Side-chain edits at a nanobody interface with the phosphatase SixA

The site considered here, on the phosphohistidine phosphatase SixA from Agarivorans, is a largely helical surface where charged and polar side chains lie beside nonpolar ones. A binder must cover the nonpolar groups while replacing the hydrogen bonds that the polar groups lose with water. All structures and outcomes below are model predictions, and none has been measured.

The target sequence is: MSRQLWLIRHAKSSWEDPSLSDKQRPLAERGHKAAQLMASHYASQFSQLELVHCSPALRAQQTCEYWLAQRSQYLKGSEVEVDLQITCESSLYTFRWADLLVHVQSLPKQISKVALVGHNPAFEDLVNYLTGEDLIKFPTASLAVIEAELDWQDWSEQSAYLSLFDTPKKLAAKL

The starting nanobody is: EVQLVESGGGVVQPGGSLRLSCVASRIPSNSFFMAWYRQTPGNQRDWLATISRTGITIYADSVKGRFTVSRDNAKNTVYLQMNSLRPEDTALYYCRDWTNNYWGQGTLVTVSS

A model of the two together, with the target as the first chain:
């Protein structure tokens, strides 16, 4: 069975209110625009996902909500195609790629297309671990799609390939 | 069970405004999106607007710029502000908890001279 893992790094957060805890920091204006741009462009492909796990950090939730909103707009409110399960998972609030690997390996066997919304450097390091790529940067709001013909529990070093990597800057330059 | 109750419908003249409310008896912790739809007799329900738990909104092209969705989480309430109303906006308006697939019974809006 082919499996797809989407890694969506949260968009740029705001530092305007220093009284907020890290988990409470919202998106900056540029972050809102970048998240909307990425989500609108990939809405068709995103609409085929079965499961979305999101970090509880506000900036991750807001980023995730753009993807879900653009999916809803693409489907025109229809639920005829694929039901989507969405949860906030505390294990995604991490900067350690090994925590993410455990999370990926624990994904349900019957689910094949999954998105995680989370944080660097954990996301950047996980992509490089799973695919053998040497991504120097994984900017905010960026998307990586990783694929393998493996059960989730067998995902390991260089066991998967990077089928898509895109950033707000790259996407905006193509429009 | 969650119950959604729409209110604020009525009769208005073209160019007028109405604000619809949708009150939920409770909002489940996993309720991520609330949405507004409308329906005319003999037609499918048309999606109008969606609002996320954190306030991110999207609109159908047909109402963009005229309708505004908002929410008050403390009151378990979602609003649809409708401005510059036209006779074509006459319909039964529904709110929906999109994530959990709950629908309200609807509130009627009639736009006529």
């Amino acid at each position: 069975m082919s499996r797809q893992l989407w890694l969506i790094r949260h968009a740029k957060s705001s530092w305007e209110d220093p009284s907020l805890s890290d988990k409470q920091r919202p998106l900056a204006e540029r972050g809102h625009k970048a998240a909307q741009l990425m989500a609108s462009h990939y809405a068709s492909q995103f609409s085929q996902l079965e499961l979305v796990h999101c970090s509880p950090a506000l900036r991750a939730q807001q980023t995730c909500e753009y993807w879900l909103a653009q999916r809803s707009q693409y489907l025109k409110g229809s639920e005829v195609e694929v039901d989507l399960q969405i949860t906030c998972e505390s294990s995604l609030y991490t900067f350690r790629w090994a925590d993410l690997l455990v999370h990926v390996q624990s994904l349900p066997k019957q689910i094949s297309k999954v998105a995680l919304v989370g944080h660097n450097p954990a996301f950047e390091d996980l992509v490089n671990y799973l695919t053998g790529e040497d991504l120097i940067k994984f900017p905010t709001a960026s998307l990586a799609v990783i694929e393998a013909e493996l059960d989730w529990q067998d995902w390991s070093e260089q066991s998967a390939y990077l089928s898509l990597f895109d950033t707000p800057k790259k996407l905006a330059a193509k429009l | 069970e969650v119950q959604l109750v729409e209110s604020g419908g009525g009769v208005v003249q073209p160019g007028g405004s109405l604000r619809l409310s949708c009150v939920a008896s409770r909002i489940p912790s996993n309720s991520f999106f609330m949405a507004w739809y409308r329906q005319t007799p003999g037609n499918q329900r048309d999606w109008l607007a969606t609002i996320s738990r954190t306030g991110i909104t999207i609109y159908a092209d047909s109402v963009k710029g005229r309708f505004t969705v908002s929410r008050d989480n403390a009151k378990n309430t979602v609003y649809l502000q409708m401005n510059s109303l036209r006779p074509e906006d006459t319909a039964l308006y529904y709110c929906r908890d999109w994530t959990n697939n709950y629908w309200g019974q609807g509130t009627l809006v009639t736009v006529s001279s």

Numbering runs sequentially along each chain and follows no antibody scheme. All edits are in the binder, and each variant is built on and compared with the running best, initially the starting design.

The first variant, p.Ser52Asn + p.Thr54Arg, alters two CDR2 residues that hydrogen-bond to target Glu65; Thr54 also rests against target Gln62. According to the structural model, the pair decreases binding. No reliable pose emerges, so new contacts are unknown. Replacing both hydroxyls may disturb the hold on the glutamate, but neither edit can be singled out.

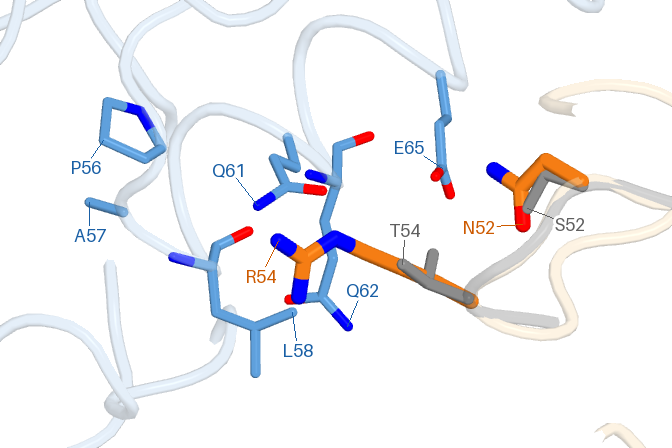
Edits p.Ser52Asn + p.Thr54Arg overlaid on the earlier pose near target Gln61, Gln62 and Glu65, with old side chains gray, new ones orange and target residues blue. Here and below, any dashes link polar atoms that lie close in one sampled model; only those that persist from model to model count as bonds in the text.

In p.Phe33Tyr + p.Ile58Trp, the original CDR1 phenylalanine contacts target Leu68, and the CDR2 isoleucine contacts target Ala69 and Gln73. Compared with the running best, this binder shows a predicted loss of affinity. The model cannot place it with confidence. Both side chains grow, which may crowd the target helix.

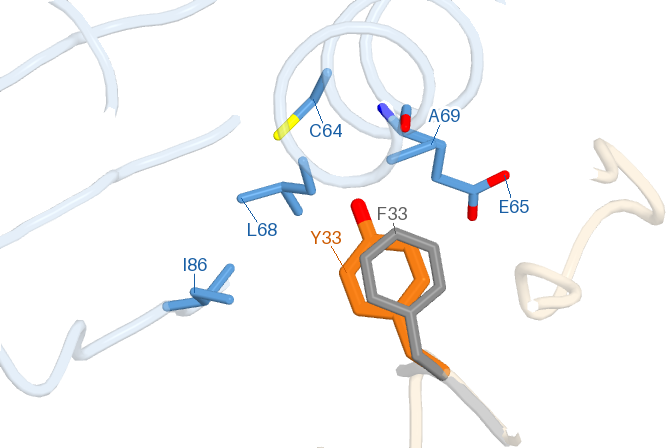
Edit p.Phe33Tyr overlaid on the earlier pose near target Glu65, Leu68 and Ala69.

Next, p.Ile56Arg + p.Arg96Phe replaces a CDR2 isoleucine lying against target Tyr66 and a CDR3 arginine with no stable target partner. The variant is predicted to be less able to bind, and its position is uncertain. Putting a charge in place of a nonpolar contact could be costly, as could losing Arg96.

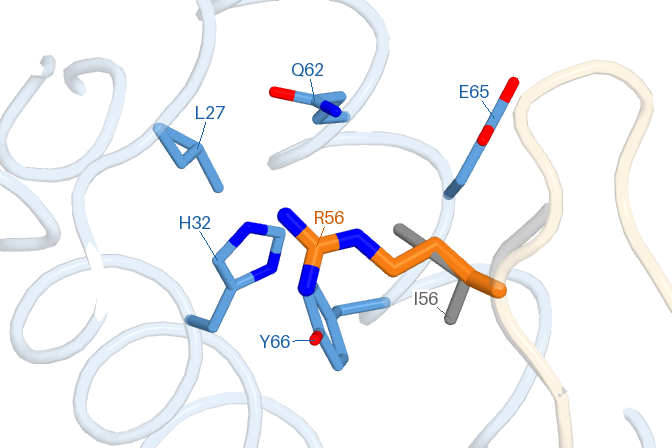
Edit p.Ile56Arg overlaid on the earlier pose near target Gln62, Glu65 and Tyr66.

The pair p.Phe33Arg + p.Arg53Tyr changes the ring that meets target Leu68 and a CDR2 arginine that hydrogen-bonds to target Gln61. In the model, binding decreases and no dependable arrangement is found. A charged group is plausibly a poor neighbor for leucine, and tyrosine may not reproduce the arginine's bond.

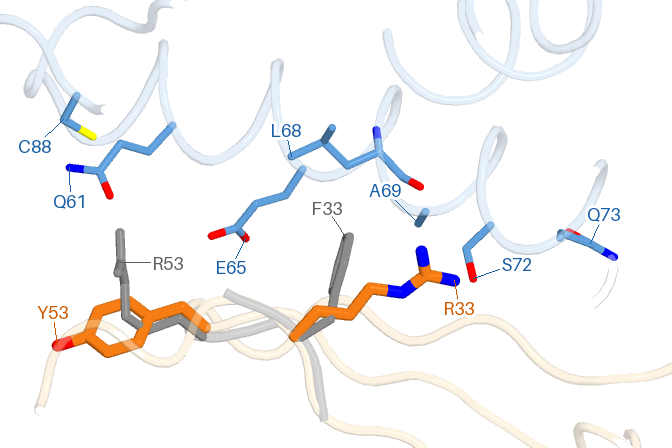
Edits p.Phe33Arg + p.Arg53Tyr overlaid on the earlier pose near target Gln61, Glu65 and Leu68.

With p.Phe32Tyr + p.Ile56Leu, the edits fall on a CDR1 ring touching target Glu65 and the isoleucine beside target Tyr66. Computed affinity falls below that of the running best. The pose is unresolved, leaving no contacts to explain why such conservative changes cost anything.

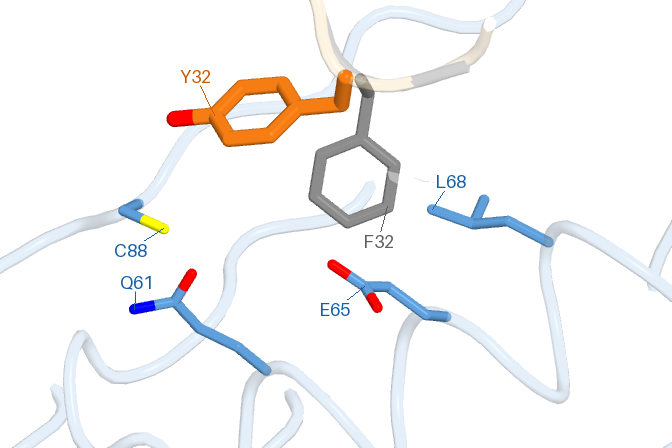
Edit p.Phe32Tyr overlaid on the earlier pose near target Gln61, Glu65, Leu68 and Cys88.

Variant p.Ile56Leu + p.Arg96Thr again changes the neighbor of target Tyr66, now with the unpartnered CDR3 arginine. This binder is expected to bind less well, and it too lacks a trustworthy pose. Leu56 is common to two losses, hinting that isoleucine's branching matters, although neither variant isolates it.

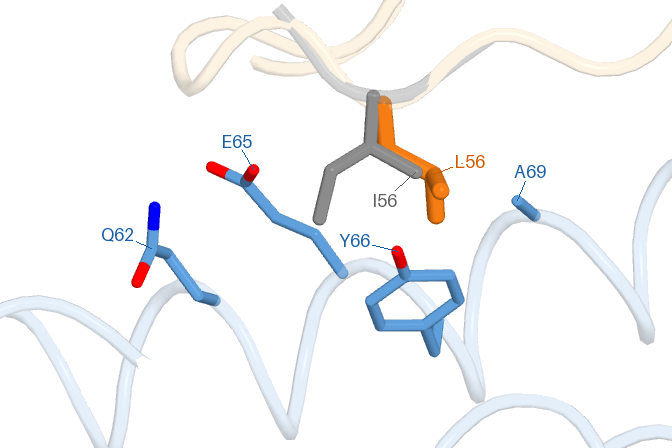
Edit p.Ile56Leu overlaid on the earlier pose near target Glu65, Tyr66 and Ala69.

In p.Phe33Leu + p.Arg96Tyr, the ring against target Leu68 becomes aliphatic, and Arg96, which has no lasting contact, becomes aromatic. The model indicates decreased binding and settles on no clear complex. Every replacement of Arg96 so far accompanies a loss, so it may matter more than its contacts suggest.

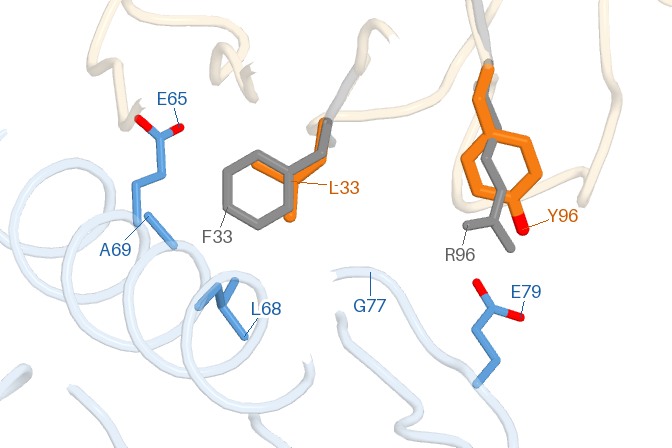
Edits p.Phe33Leu + p.Arg96Tyr overlaid on the earlier pose near target Leu68, Gly77 and Glu79.

The edits p.Ile56Arg + p.Tyr59Thr affect the isoleucine on target Tyr66 and a CDR2 tyrosine that only grazes target Gln73. Predicted affinity is lower than for the running best, with no secure placement. Since Tyr59 makes so little contact, the charge at position 56 is the likelier cause.

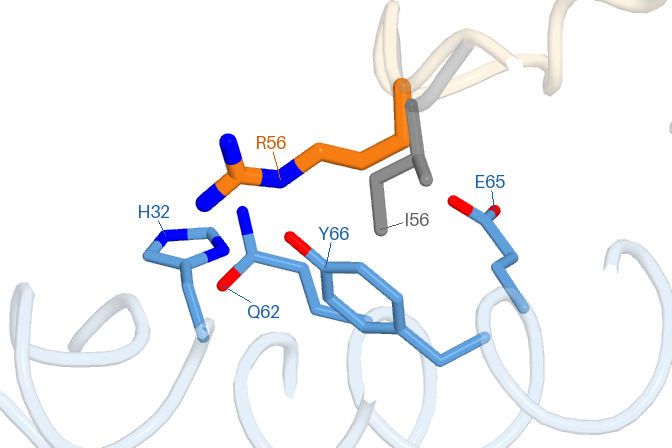
Edit p.Ile56Arg overlaid on the earlier pose near target His32, Gln62, Glu65 and Tyr66.

Variant p.Phe32Trp + p.Phe33Leu replaces both CDR1 phenylalanines, which contact target Glu65 and Leu68, respectively. It is predicted to be far better able to bind and becomes the running best. Trp32 lies against target Gln61, Cys64, Glu65 and Leu68 on the helix and reaches Cys54, Ile86 and Cys88 on the strands, while Leu33 retains target Leu68. Elsewhere, binder Arg53 gains a salt bridge to target Glu65, Tyr37 meets target Gly77, and Trp98 meets target Ser72. The large indole probably fills a mostly nonpolar recess between helix and strands, though the smaller Leu33 may share the credit.

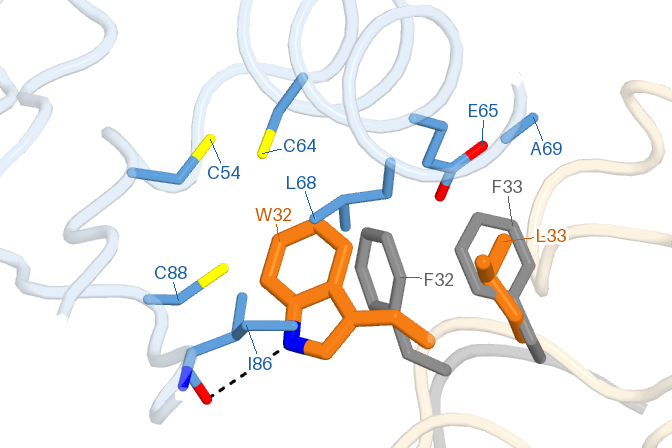
Edits p.Phe32Trp + p.Phe33Leu with target Cys54, Cys64, Glu65, Leu68, Ile86 and Cys88.

On this new background, p.Thr54Arg + p.Ile58Ala changes a hydrogen-bond donor to target Glu65 and an isoleucine now covering target Ala69, Gln70 and Gln73. According to the model, binding decreases sharply, and the pose becomes uncertain. Alanine is probably too short to cover that stretch of helix; the arginine's part cannot be separated here.

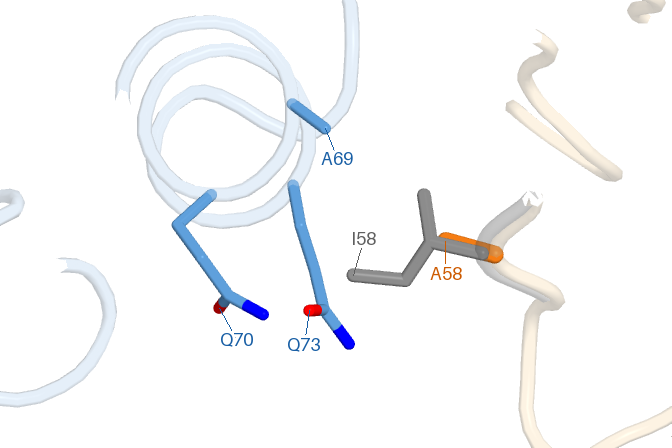
Edit p.Ile58Ala overlaid on the earlier pose near target Ala69, Gln70 and Gln73.

The pair p.Ser52Leu + p.Arg96Val removes a hydroxyl bonded to target Glu65 and an arginine that brushes target Gly77 and Glu79. Relative to the running best, the computed loss of affinity is large. Leu52 contacts target Glu65, Leu68 and Ala69 without the hydrogen bond, and Val96 has no stable partner. Binder Thr54 gains a backbone hydrogen bond to target Glu65 and Ile58 touches target Ser72, but the Arg53 salt bridge disappears. The added packing apparently cannot offset the lost polar interactions.

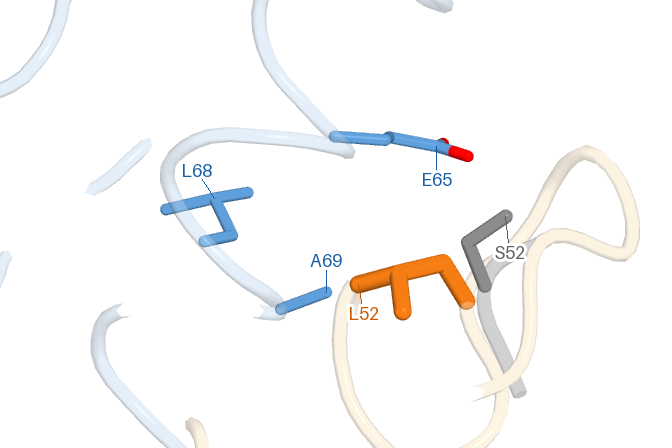
Edit p.Ser52Leu with target Glu65, Leu68 and Ala69.

In p.Trp32Arg + p.Ile58Leu, the edited residues are the indole in the recess and the isoleucine over target Ala69, Gln70 and Gln73. The variant is expected to bind about as well as the running best, which is retained. Arg32 touches target Leu68 and Ile86, hydrogen-bonds to Gln61 and forms a salt bridge with Glu65, while Leu58 keeps target Ala69 and Gln70. Binder Arg53 loses its bonds to target Gln61 and Glu65, and Thr54 gains a backbone bond to the latter. Arg32 seems to trade some packing for the polar role of Arg53.

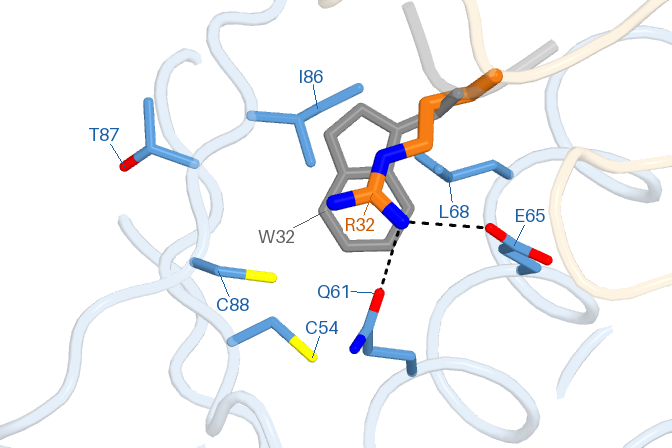
Edit p.Trp32Arg with target Gln61, Glu65, Leu68 and Ile86.

Variant p.Ser52Asn + p.Arg96Lys alters the serine bonded to target Glu65 and the arginine at the edge of target Gly77 and Glu79. The model gives much weaker binding and no credible pose. Keeping a hydrogen-bond donor and a positive charge is not enough, suggesting that geometry matters at one or both positions.

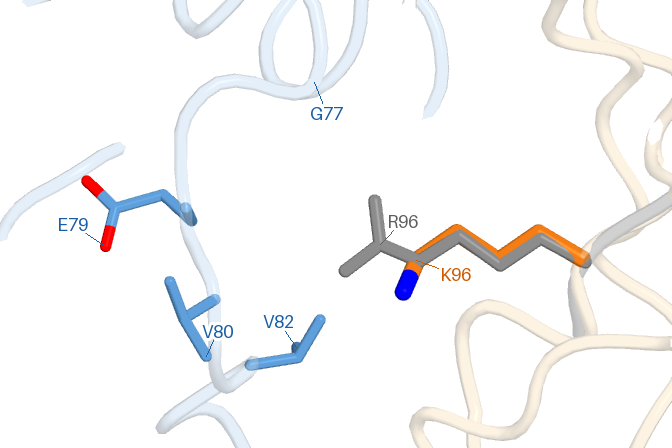
Edit p.Arg96Lys overlaid on the earlier pose near target Gly77, Glu79 and Val82.

With p.Thr54Arg + p.Trp98Leu, the edits replace the threonine bonded to target Glu65 and a CDR3 tryptophan resting on target Ser72 and Leu75. This binder shows a predicted gain in affinity and becomes the running best. Arg54 extends along target Leu58, hydrogen-bonds to Gln61, and holds Glu65 through a salt bridge and a backbone hydrogen bond; binder Arg53 gives up its bonds to those two residues. Leu98 contacts target Glu81. Binder Tyr37 also bonds to the backbone of target Gly77, Ile56 touches target Glu65, and Asn101 meets target Val82. Arginine's reach and charge plausibly suit this patch, so its earlier losses may reflect the accompanying edits, although Leu98 could contribute to this gain.

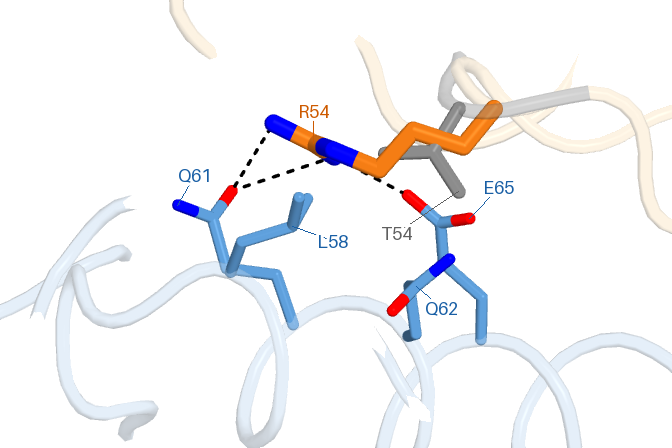
Edit p.Thr54Arg with target Leu58, Gln61, Gln62 and Glu65.

The pair p.Ser52Leu + p.Arg53Lys changes the serine bonded to target Glu65 and an arginine now only skimming that residue. It is predicted to leave binding about unchanged and is not carried forward. Leu52 again contacts target Glu65, Leu68 and Ala69, and Lys53 stays peripheral. Binder Ile56 gains target Ala69, while Leu33, Tyr37 and Thr50 lose interactions with target Leu68, Gly77 and Ser72, respectively. Leucine's tolerance here suggests that its earlier loss owed much to Val96, or that Arg54 now compensates for the missing hydroxyl.

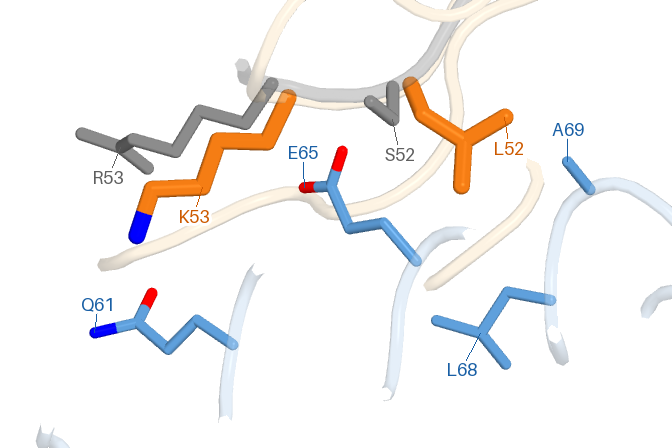
Edits p.Ser52Leu + p.Arg53Lys with target Gln61, Glu65, Leu68 and Ala69.

In p.Trp32Ile + p.Ser52Thr, the original side chains fill the recess and hydrogen-bond to target Glu65, respectively. In the model, this variant decreases binding. Thr52 preserves the hydrogen bond, but Ile32 reaches only target Glu65 and Ile86. The loss probably stems from isoleucine, which offers neither tryptophan's coverage nor arginine's polar bonds.

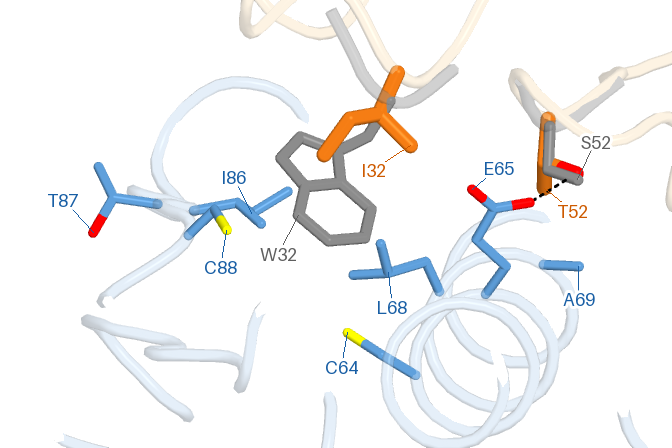
Edits p.Trp32Ile + p.Ser52Thr with target Cys64, Glu65, Leu68, Ile86 and Cys88.

Variant p.Ile56Ser + p.Arg96Asn replaces the isoleucine against target Glu65 and Tyr66 and the CDR3 arginine, which in the running best forms a salt bridge with target Glu79. Computed affinity drops steeply, and the binder cannot be placed reliably. Short, neutral polar side chains would be expected to sacrifice both the nonpolar contact and the ion pair.

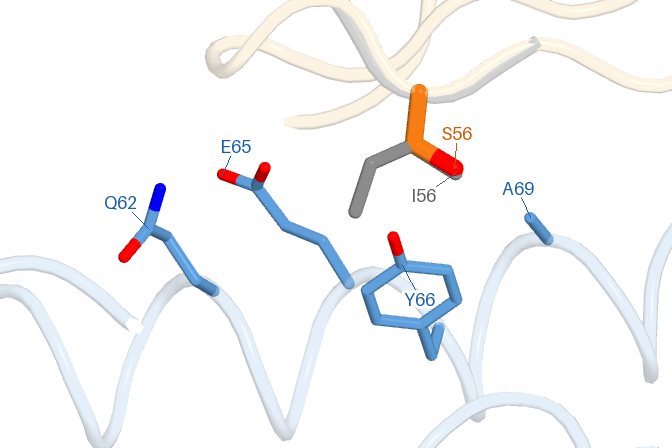
Edit p.Ile56Ser overlaid on the earlier pose near target Glu65, Tyr66 and Ala69.

The edits p.Thr50Ser + p.Arg96Tyr change a CDR2 threonine that touches and hydrogen-bonds to target Ser72, and the arginine paired with target Glu79. The variant is predicted to be far less able to bind, with no well-defined pose. Serine retains the hydroxyl whereas tyrosine loses the charge, making position 96 the likelier cause.

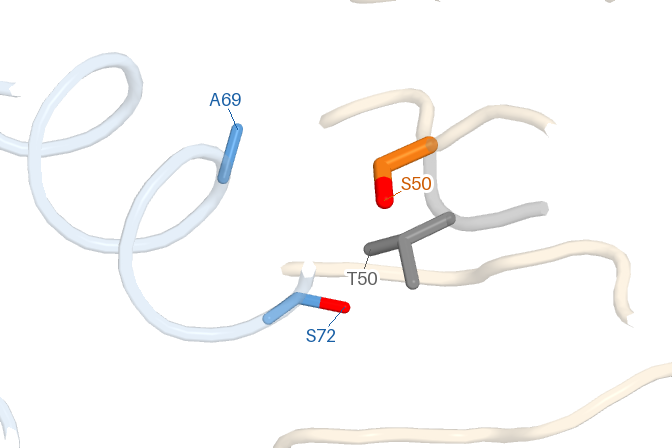
Edit p.Thr50Ser with target Ala69 and Ser72.

The best design overall carries p.Phe32Trp + p.Phe33Leu + p.Thr54Arg + p.Trp98Leu. It is predicted to bind far better than the starting design, with a confidently modelled interface.

Its sequence is: EVQLVESGGGVVQPGGSLRLSCVASRIPSNSWLMAWYRQTPGNQRDWLATISRRGITIYADSVKGRFTVSRDNAKNTVYLQMNSLRPEDTALYYCRDLTNNYWGQGTLVTVSS

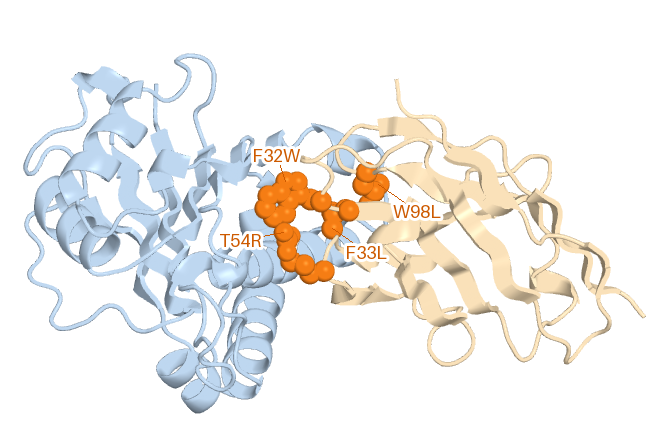
The whole final complex, with the target pale blue, the binder pale orange and side chains that differ from the start as orange spheres.

The predictions favor a long side chain at binder position 32: tryptophan to fill the recess around target Leu68, Ile86 and Cys88, or possibly arginine, which adds polar bonds. Leu33 beside it covers target Leu68. Target Glu65 is the polar center, met by binder Arg54 and a small hydroxyl at 52, although leucine at 52 can be tolerated. Along the helix, the model favors Ile56 against target Tyr66 and isoleucine or leucine at 58 over target Ala69. Binder Thr50 and Tyr37 supply hydrogen bonds to target Ser72 and Gly77, while in CDR3 Arg96 pairs with target Glu79 and Leu98 touches target Glu81.

Because edits always come in pairs, the cautions are inferences. The predictions argue against isoleucine at 32, tyrosine or arginine at 33, asparagine at 52, and alanine or tryptophan at 58. Most consistently they disfavor replacing Ile56 or Arg96, where every variant tried, even with a close chemical relative, is modelled to bind less well.